Engineer: The target is a Nudix hydrolase domain-containing protein from Actinomycetes: MPDATERNLVRKVVGYVLRDDRLLVFTHDDVPLEEAGIQVPAGSIERGEEPRDAAAREVLEETGVETRVVKELGIEHYDISPSRPEIHERHFFQLEPADADLPERWAAGEFSPSGSGAGARWTCWWLPIEHGHVLSAGFGARLGQLDLGRG

The starting design is a 94-residue minibinder: SEEREEFEEVKEIYREAFKNGTRSPEEENILSEVYLMGKEAKEEGKISELVAVEILLELLDIMRLLASGSEEDRKKGEEKMKKLREFLKDKLAQ

In silico complex, binder last:
């Protein structure tokens, strides 16, 4: 079998946005949970774009939340073959909101079409970080690297 | 905070459980589903707070079983997940 890693490497970012020990997540409004579970903001790094800038951009596009990167959490490779001959090089980041005055739940989608299905709608909310084991699509891969600081 | 202390206790479990290839995409989606059904059932008063806490602990146990590398543990985790999912579907239908 061909080694997809040697054929097509696609660079992606994954953003863990933390507020008050809760993680910004979303679920798709129009897709059954069996097909798309609880996710975090993620998307492709654009040509000439630094990964940390892509992380903040994808969070803003997908959720409407302005953030700053707090920490780079490392890289994980995620093989999506055989559906596509791609290995996703996922750059994980810890981010925090620029303004902590945010709702507990809000609608997004057409505000941030990149990184998910075109025309999709989803609902954003805050997941307690100790429940992060329920994230889907391999998005939990760097949860163990988060730094909560001592407040 | 209690959330930070609980997270520190589960950090190593996250590193183990999220190793590449330990869960299928379908299993991950079902874990999300079960979590959200548990929240809904509690909010609608169809399960007690104690049962809701037990469900959260069960989800961690299922995650550990699916990640263990043992065929016996994997089968146990799959069965526990199926039973929990059926239980919550029944509660939400009431």
């Amino acid at each position: 079998m061909p080694d997809a890693t040697e054929r097509n490497l696609v660079r992606k970012v994954v953003g863990y946005v933390l507020r008050d020990d809760r993680l910004l997540v979303f679920t798709h409004d129009d897709v059954p949970l069996e097909e798309a579970g609880i996710q975090v903001p993620a998307g492709s790094i654009e040509r000439g774009e630094e990964p940390r800038d892509a992380a903040a951009r994808e969070v803003l596009e997908e959720t409407g939340v302005e953030t700053r990167v707090v920490k780079e959490l490392g890289i994980e490779h995620y093989d999506i073959s055989p559906s596509r001959p791609e290995i996703h090089e996922r750059h994980f980041f810890q981010l925090e909101p620029a303004d902590a005055d945010l709702p507990e739940r809000w609608a997004a989608g057409e505000f941030s079409p990149s990184g998910s299905g075109a025309g999709a709608r989803w609902t954003c909310w805050w997941l307690p970080i100790e429940h992060g084991h329920v994230l889907s699509a391999g998005f939990g891969a760097r949860l163990g690297q988060l730094d909560l600081g001592r407040g | 905070s209690e959330e930070r202390e609980e997270f520190e206790e589960v950090k190593e479990i996250y590193r183990e459980a999220f190793k590449n290839g330990t869960r299928s995409p379908e299993e991950e989606n079902i874990l999300s589903e079960v979590y959200l059904m548990g929240k809904e059932a509690k909010e609608e008063g169809k399960i007690s707070e104690l049962v809701a806490v037990e469900i959260l602990l069960e989800l961690l146990d299922i995650m550990r079983l699916l990640a263990s590398g043992s065929e016996e543990d994997r089968k146990k985790g799959e069965e526990k997940m199926k039973k929990l999912r059926e239980f919550l579907k029944d509660k939400l239908a009431q």

Where does it sit?

Analyst: Its helices lie across target Leu33 to Ile38 and much of the stretch from Trp125 to Leu148, with target Asp21 and Arg22 alongside. Every structure and outcome here is computed, and none is measured in an assay.

Engineer: What does Glu33Asp + Leu59Phe + Arg85Ser do to the binder?

Analyst: It is predicted to bind far worse than the start, and has no reliable pose. Binder Glu33 originally rests against target Leu33 and Glu34, Arg85 forms a salt bridge with that glutamate, and Leu59 hardly meets the target. Serine cannot keep the bridge, which may contribute.

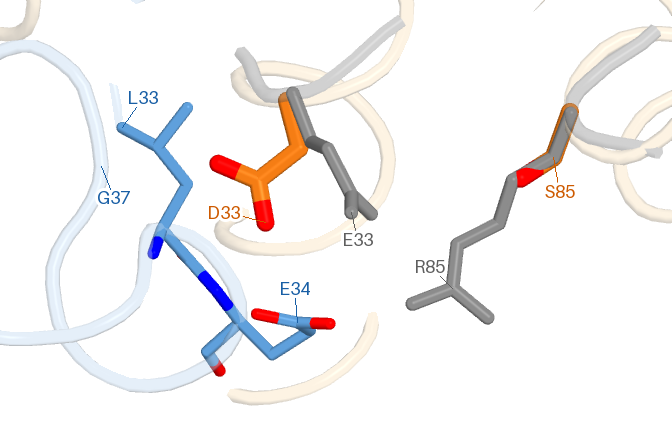
Glu33Asp + Arg85Ser overlaid near target Leu33 and Glu34, with old side chains gray, new ones orange and target residues blue. Only one of the repeated predictions is pictured each time, with dashes for its possible hydrogen bonds; the description keeps to bonds found in a majority of the models.

Engineer: And Glu28Lys + Leu36Lys + Leu56Ile?

Analyst: Predicted affinity falls sharply from the start, leaving the placement uncertain. Binder Glu28 had hydrogen-bonded to the backbone of target Ala137 and Gly138, and binder Leu36 had nestled against target Leu33, Ile38 and Trp125. Lysine probably suits neither spot, since its charged tip cannot accept hydrogen bonds and is costly to bury.

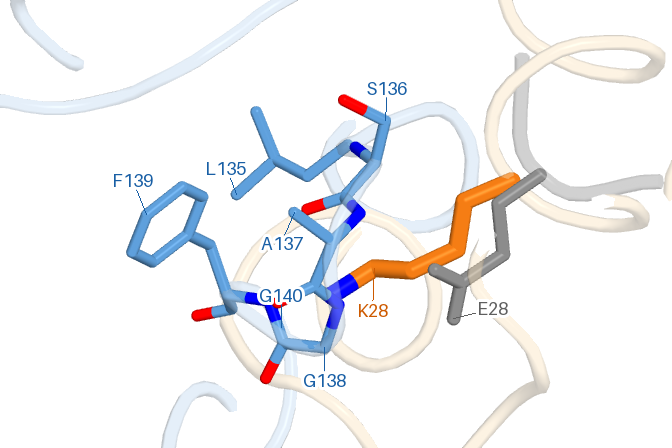
Glu28Lys overlaid near target Ser136, Ala137 and Gly138.

Engineer: How about Lys11Tyr + Glu33Lys + Leu60Ile?

Analyst: That is a poorer predicted binder than the start. Binder position 11 trades a hydrogen bond to the backbone of target Leu146 for bonds to Gly132 and His133, and binder Ile60 keeps the His133 contact. The new Lys33 pairs with target Glu34, but binder Arg4 loses its salt bridge to target Asp21. These mixed changes give no clear cause.

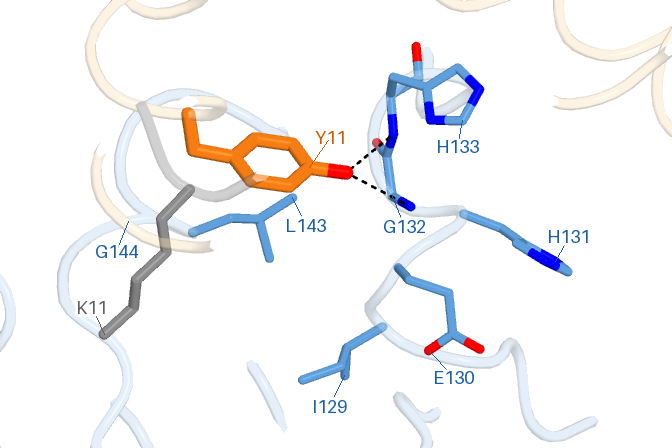
Lys11Tyr beside target Gly132, His133 and Gly144.

Engineer: What comes of Glu3Asp + Leu59Tyr?

Analyst: The pair is predicted to impair binding severely, with no dependable pose. Shortening binder Glu3 may break its salt bridge with target Arg22, and a ring at position 59 may crowd the binder's fold. Neither effect is isolated.

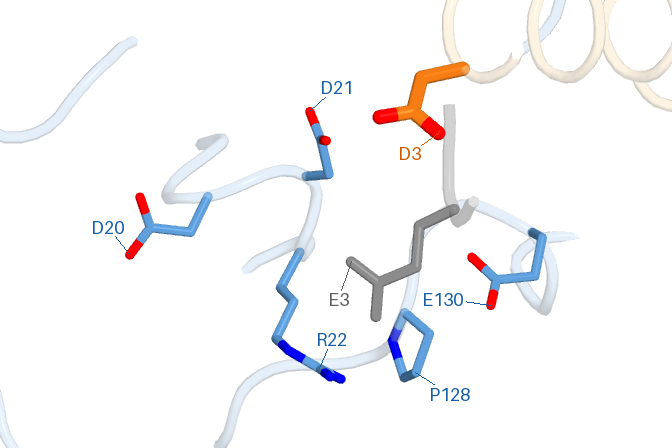
Glu3Asp overlaid near target Asp21, Arg22 and Glu130.

Engineer: And Asn29Lys + Glu33Asn + Arg85His?

Analyst: This design is predicted to bind much worse than the start. Binder Asn29 had hydrogen-bonded to the backbone of target Glu34, Glu35 and Gly37, whereas lysine only grazes the target. Binder His85 loses the salt bridge too. The new Asn33 bonds to the backbone of target Leu33, apparently too little compensation.

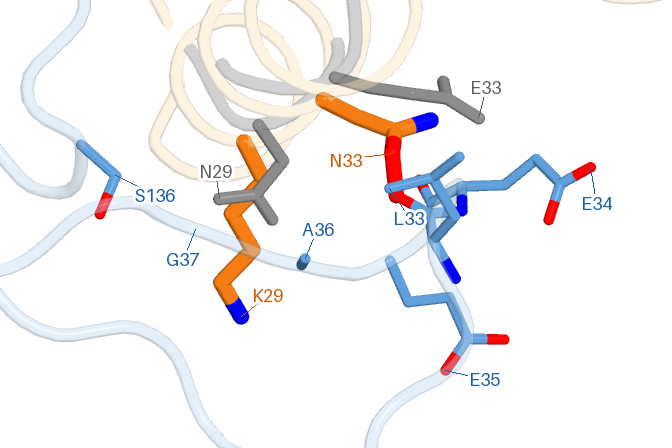
Asn29Lys + Glu33Asn along target Leu33 to Gly37.

Engineer: What about Arg4Gln + Tyr14His?

Analyst: Predicted affinity drops steeply, and the binder cannot be placed with confidence. Glutamine lacks the charge that pairs binder Arg4 with target Asp21. Binder Tyr14 had reached the backbone of target Ile129, Glu130 and Gly132, and histidine may be too short for those hydrogen bonds.

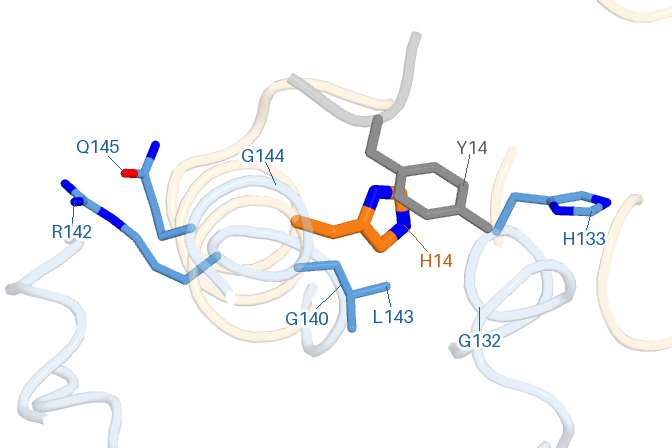
Tyr14His overlaid near target Gly132, His133 and Leu143.

Engineer: How does Tyr14Phe + Leu36Tyr + Arg85Gly fare?

Analyst: It is predicted to be strongly deleterious, with no trustworthy pose. The binder keeps a ring at 14 but loses the hydrogen-bonding hydroxyl. Tyrosine at 36 may overfill the hydrophobic patch by target Trp125, and glycine at 85 removes a salt bridge and could loosen its helix.

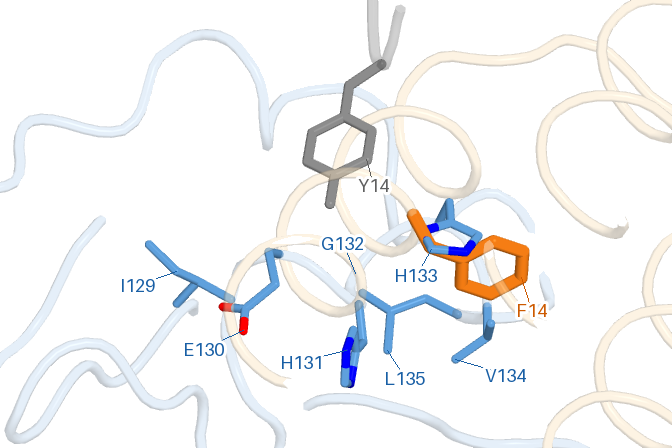
Tyr14Phe overlaid near target Ile129, Glu130 and Gly132.

Engineer: And Arg4Tyr + Asn29Asp?

Analyst: That makes a far poorer predicted binder than the start, and its position is unresolved. Tyrosine cannot replace the salt bridge from binder Arg4 to target Asp21. Aspartate lacks the amide hydrogens of binder Asn29 and would bring negative charge toward target Glu34 and Glu35.

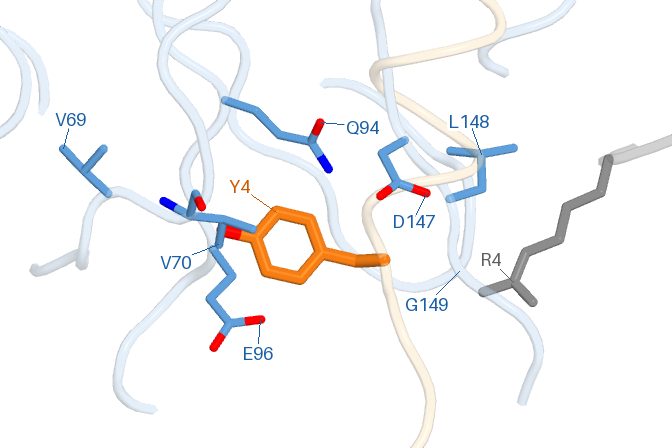
Arg4Tyr overlaid near target Asp147, Leu148 and Gly149.

Engineer: What happens with Tyr14Ser + Arg23His?

Analyst: Predicted affinity falls far below the start. Binder Tyr14 had lain against target Gly132, His133 and Leu143, while serine merely brushes target Gly140. Binder position 23 also loses its hydrogen bond to the His133 backbone. Both replacements seem too short to reach.

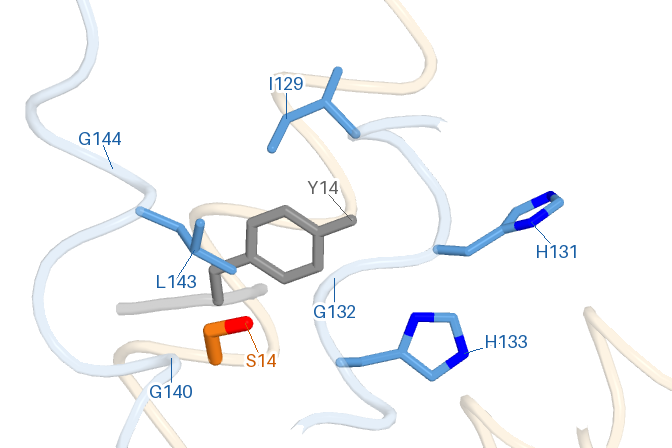
Tyr14Ser near target Gly132, His133 and Gly140.

Engineer: And Phe7Arg + Phe18Tyr?

Analyst: This is predicted to bind better and becomes the best design so far, so both mutations carry forward. Binder Phe7 had touched target Ile129, Leu146 and Leu148; arginine instead forms a salt bridge with target Asp21 and bonds to the Leu148 backbone. Binder Tyr18 stays over target Gly140 and Ala141 but leaves His133. The new polar contacts may help, though neither mutation is tested alone.

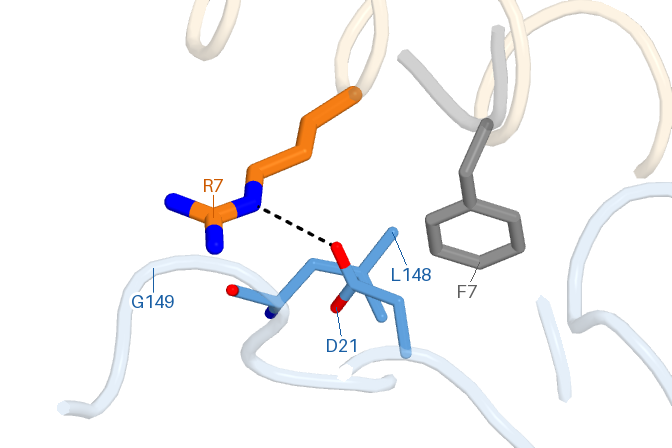
Phe7Arg beside target Asp21, Leu148 and Gly149.

Engineer: From there, what does Tyr18His + Arg23Leu do?

Analyst: It is predicted to impair binding greatly, and no convincing pose emerges. Histidine offers a smaller ring to cover target Gly140 and Ala141, and leucine's side chain cannot reproduce the hydrogen bond from binder Arg23 to the backbone of target His133.

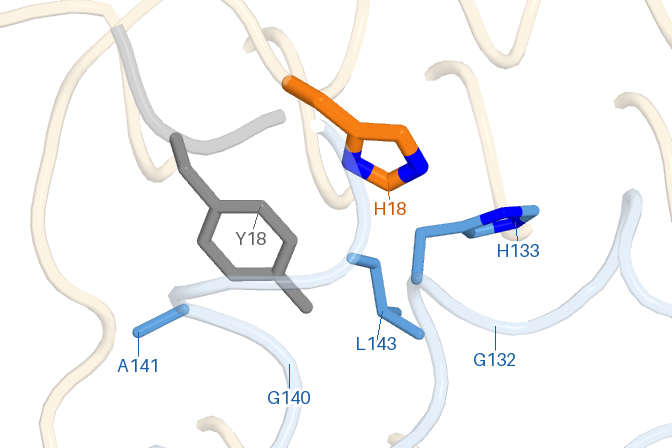
Tyr18His overlaid near target Gly140 and Ala141.

Engineer: How about Val10Ile + Tyr14Asp?

Analyst: It is predicted to bind far worse than the best design so far, with uncertain geometry. Binder Tyr14 had sat among target Ile129, Gly132, Leu143 and Gly144, probably a poor setting for a short, charged side chain. Isoleucine also adds bulk where binder Val10 met target Ile129, Glu130 and Leu148.

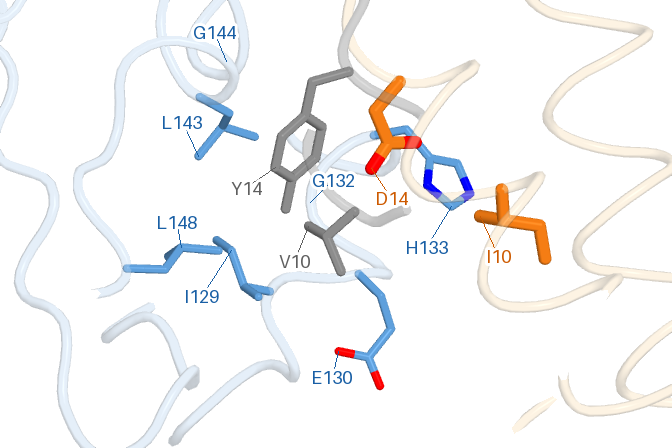
Val10Ile + Tyr14Asp near target Ile129, Glu130 and Leu143.

Engineer: And Arg23Gln + Tyr35Thr?

Analyst: Predicted affinity falls heavily, without a credible pose. Binder Tyr35 had contacted target Ile38, Leu127 and Val134 while hydrogen-bonding to His131. Threonine probably cannot span that surface, and glutamine may miss the backbone bond made by binder Arg23.

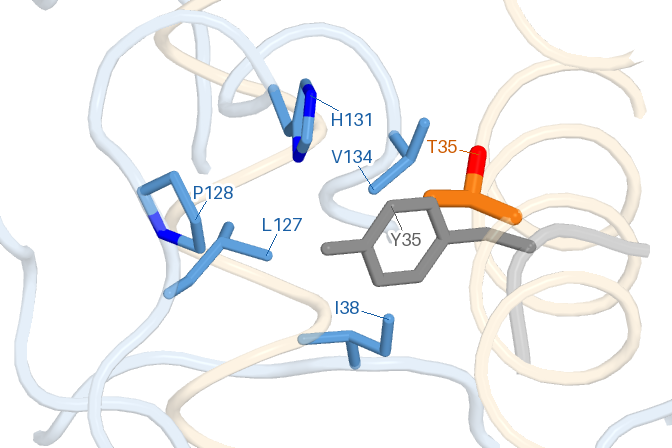
Tyr35Thr overlaid near target Leu127, His131 and Val134.

Engineer: What of Arg7His + Tyr35Ser + Leu60Gln?

Analyst: Together they are predicted to be highly deleterious, and the new contacts are unclear. The binder likely gives up its salt bridge from position 7 to target Asp21, empties the space Tyr35 filled, and sets a polar group where Leu60 met target His133.

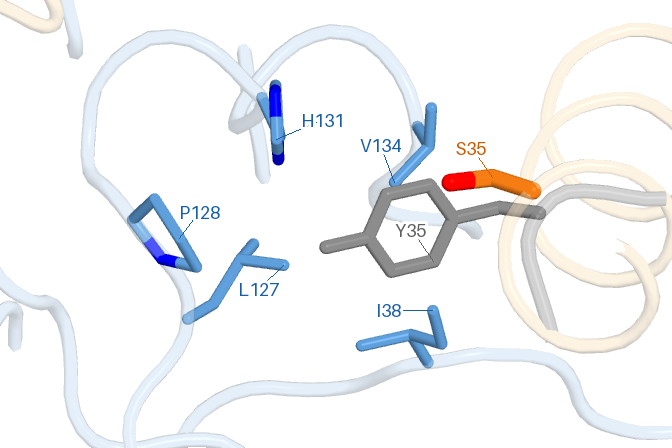
Tyr35Ser overlaid near target Ile38, Leu127 and His131.

Engineer: And Tyr35Phe + Leu56Met?

Analyst: That is a much poorer predicted binder, with no reliable placement. Both original binder residues touch target His131. Losing the tyrosine's hydrogen bond could explain such a large effect from conservative mutations, but the more flexible methionine may share the blame.

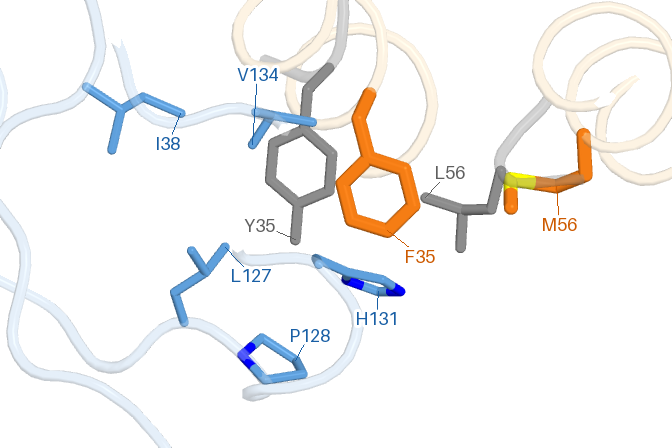
Tyr35Phe + Leu56Met overlaid near target His131 and Val134.

Engineer: What does Arg7Phe + Arg15Lys + Met63Phe do?

Analyst: Predicted affinity rises, making this the best design so far, and all three are kept. The restored Phe7 exchanges the salt bridge for packing against target Ile129, Glu130, Leu146 and Leu148. Binder Lys15 meets target Gly144, where arginine had no lasting contact, and Phe63 takes over methionine's contact with target His133. Binder Glu3 also pairs with target Arg22. Better packing is a plausible cause, but no single mutation can be credited.

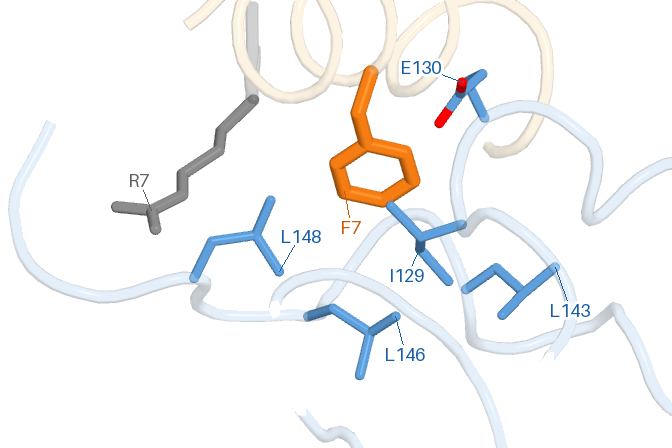
Arg7Phe among target Ile129, Leu146 and Leu148.

Engineer: And Val10Tyr + Met37Leu + Leu56Pro?

Analyst: It is predicted to bind worse than the best design so far. Binder Tyr10 gains contact with target Ile129 and Glu130, and position 37 stays off the interface. Binder position 56 shifts from target His131 to Val134, and Glu3 loses its bridge to target Arg22. Proline may also distort the third helix.

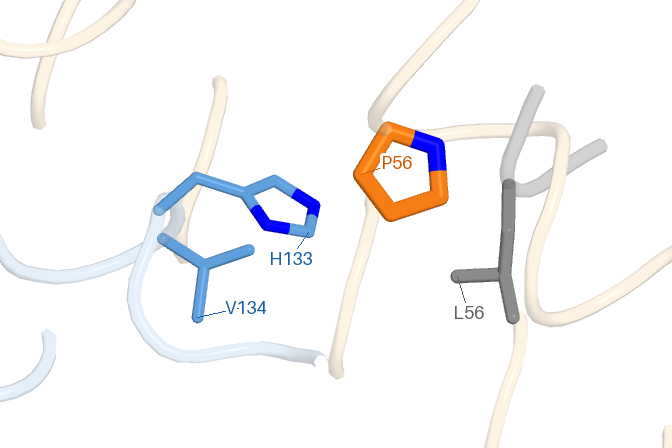
Leu56Pro beside target His133 and Val134.

Engineer: Which design is best overall?

Analyst: The one carrying Arg15Lys + Phe18Tyr + Met63Phe relative to the start. It is predicted to bind far better than the starting design, with a confidently modelled interface: SEEREEFEEVKEIYKEAYKNGTRSPEEENILSEVYLMGKEAKEEGKISELVAVEILLELLDIFRLLASGSEEDRKKGEEKMKKLREFLKDKLAQ

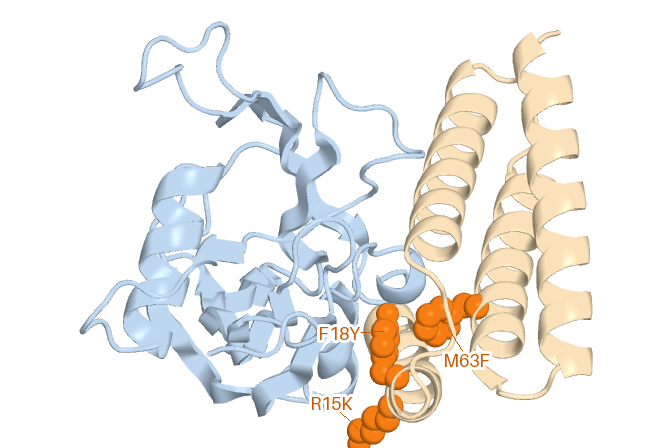
The whole final complex, with the target pale blue, the binder pale orange and side chains that differ from the start as orange spheres.

Engineer: So what does this target want from a binder?

Analyst: The predictions favor tyrosines that both pack and hydrogen-bond: binder Tyr14 at the target backbone around Gly132, and Tyr35 at target His131. They favor hydrophobic cover from binder Leu36 by target Trp125, Leu56 by His131, and Leu60 and Phe63 by His133. Binder Tyr18 lies over target Gly140 and Ala141, with Lys15 by target Gly144. Binder position 7 accommodates either phenylalanine for packing or arginine for charge pairing.

Among polar contacts, they favor keeping binder Glu28 and Asn29 for bonds to the target backbone, and binder Glu3, Arg4 and Arg85 opposite target Arg22, Asp21 and Glu34, respectively. They disfavor designs that shrink Tyr14 or Tyr35 or remove their hydroxyls, or that put lysine at 28, 29 or 36, a ring at 59, or proline at 56. Since every design changes several residues at once, each single-position preference remains an inference.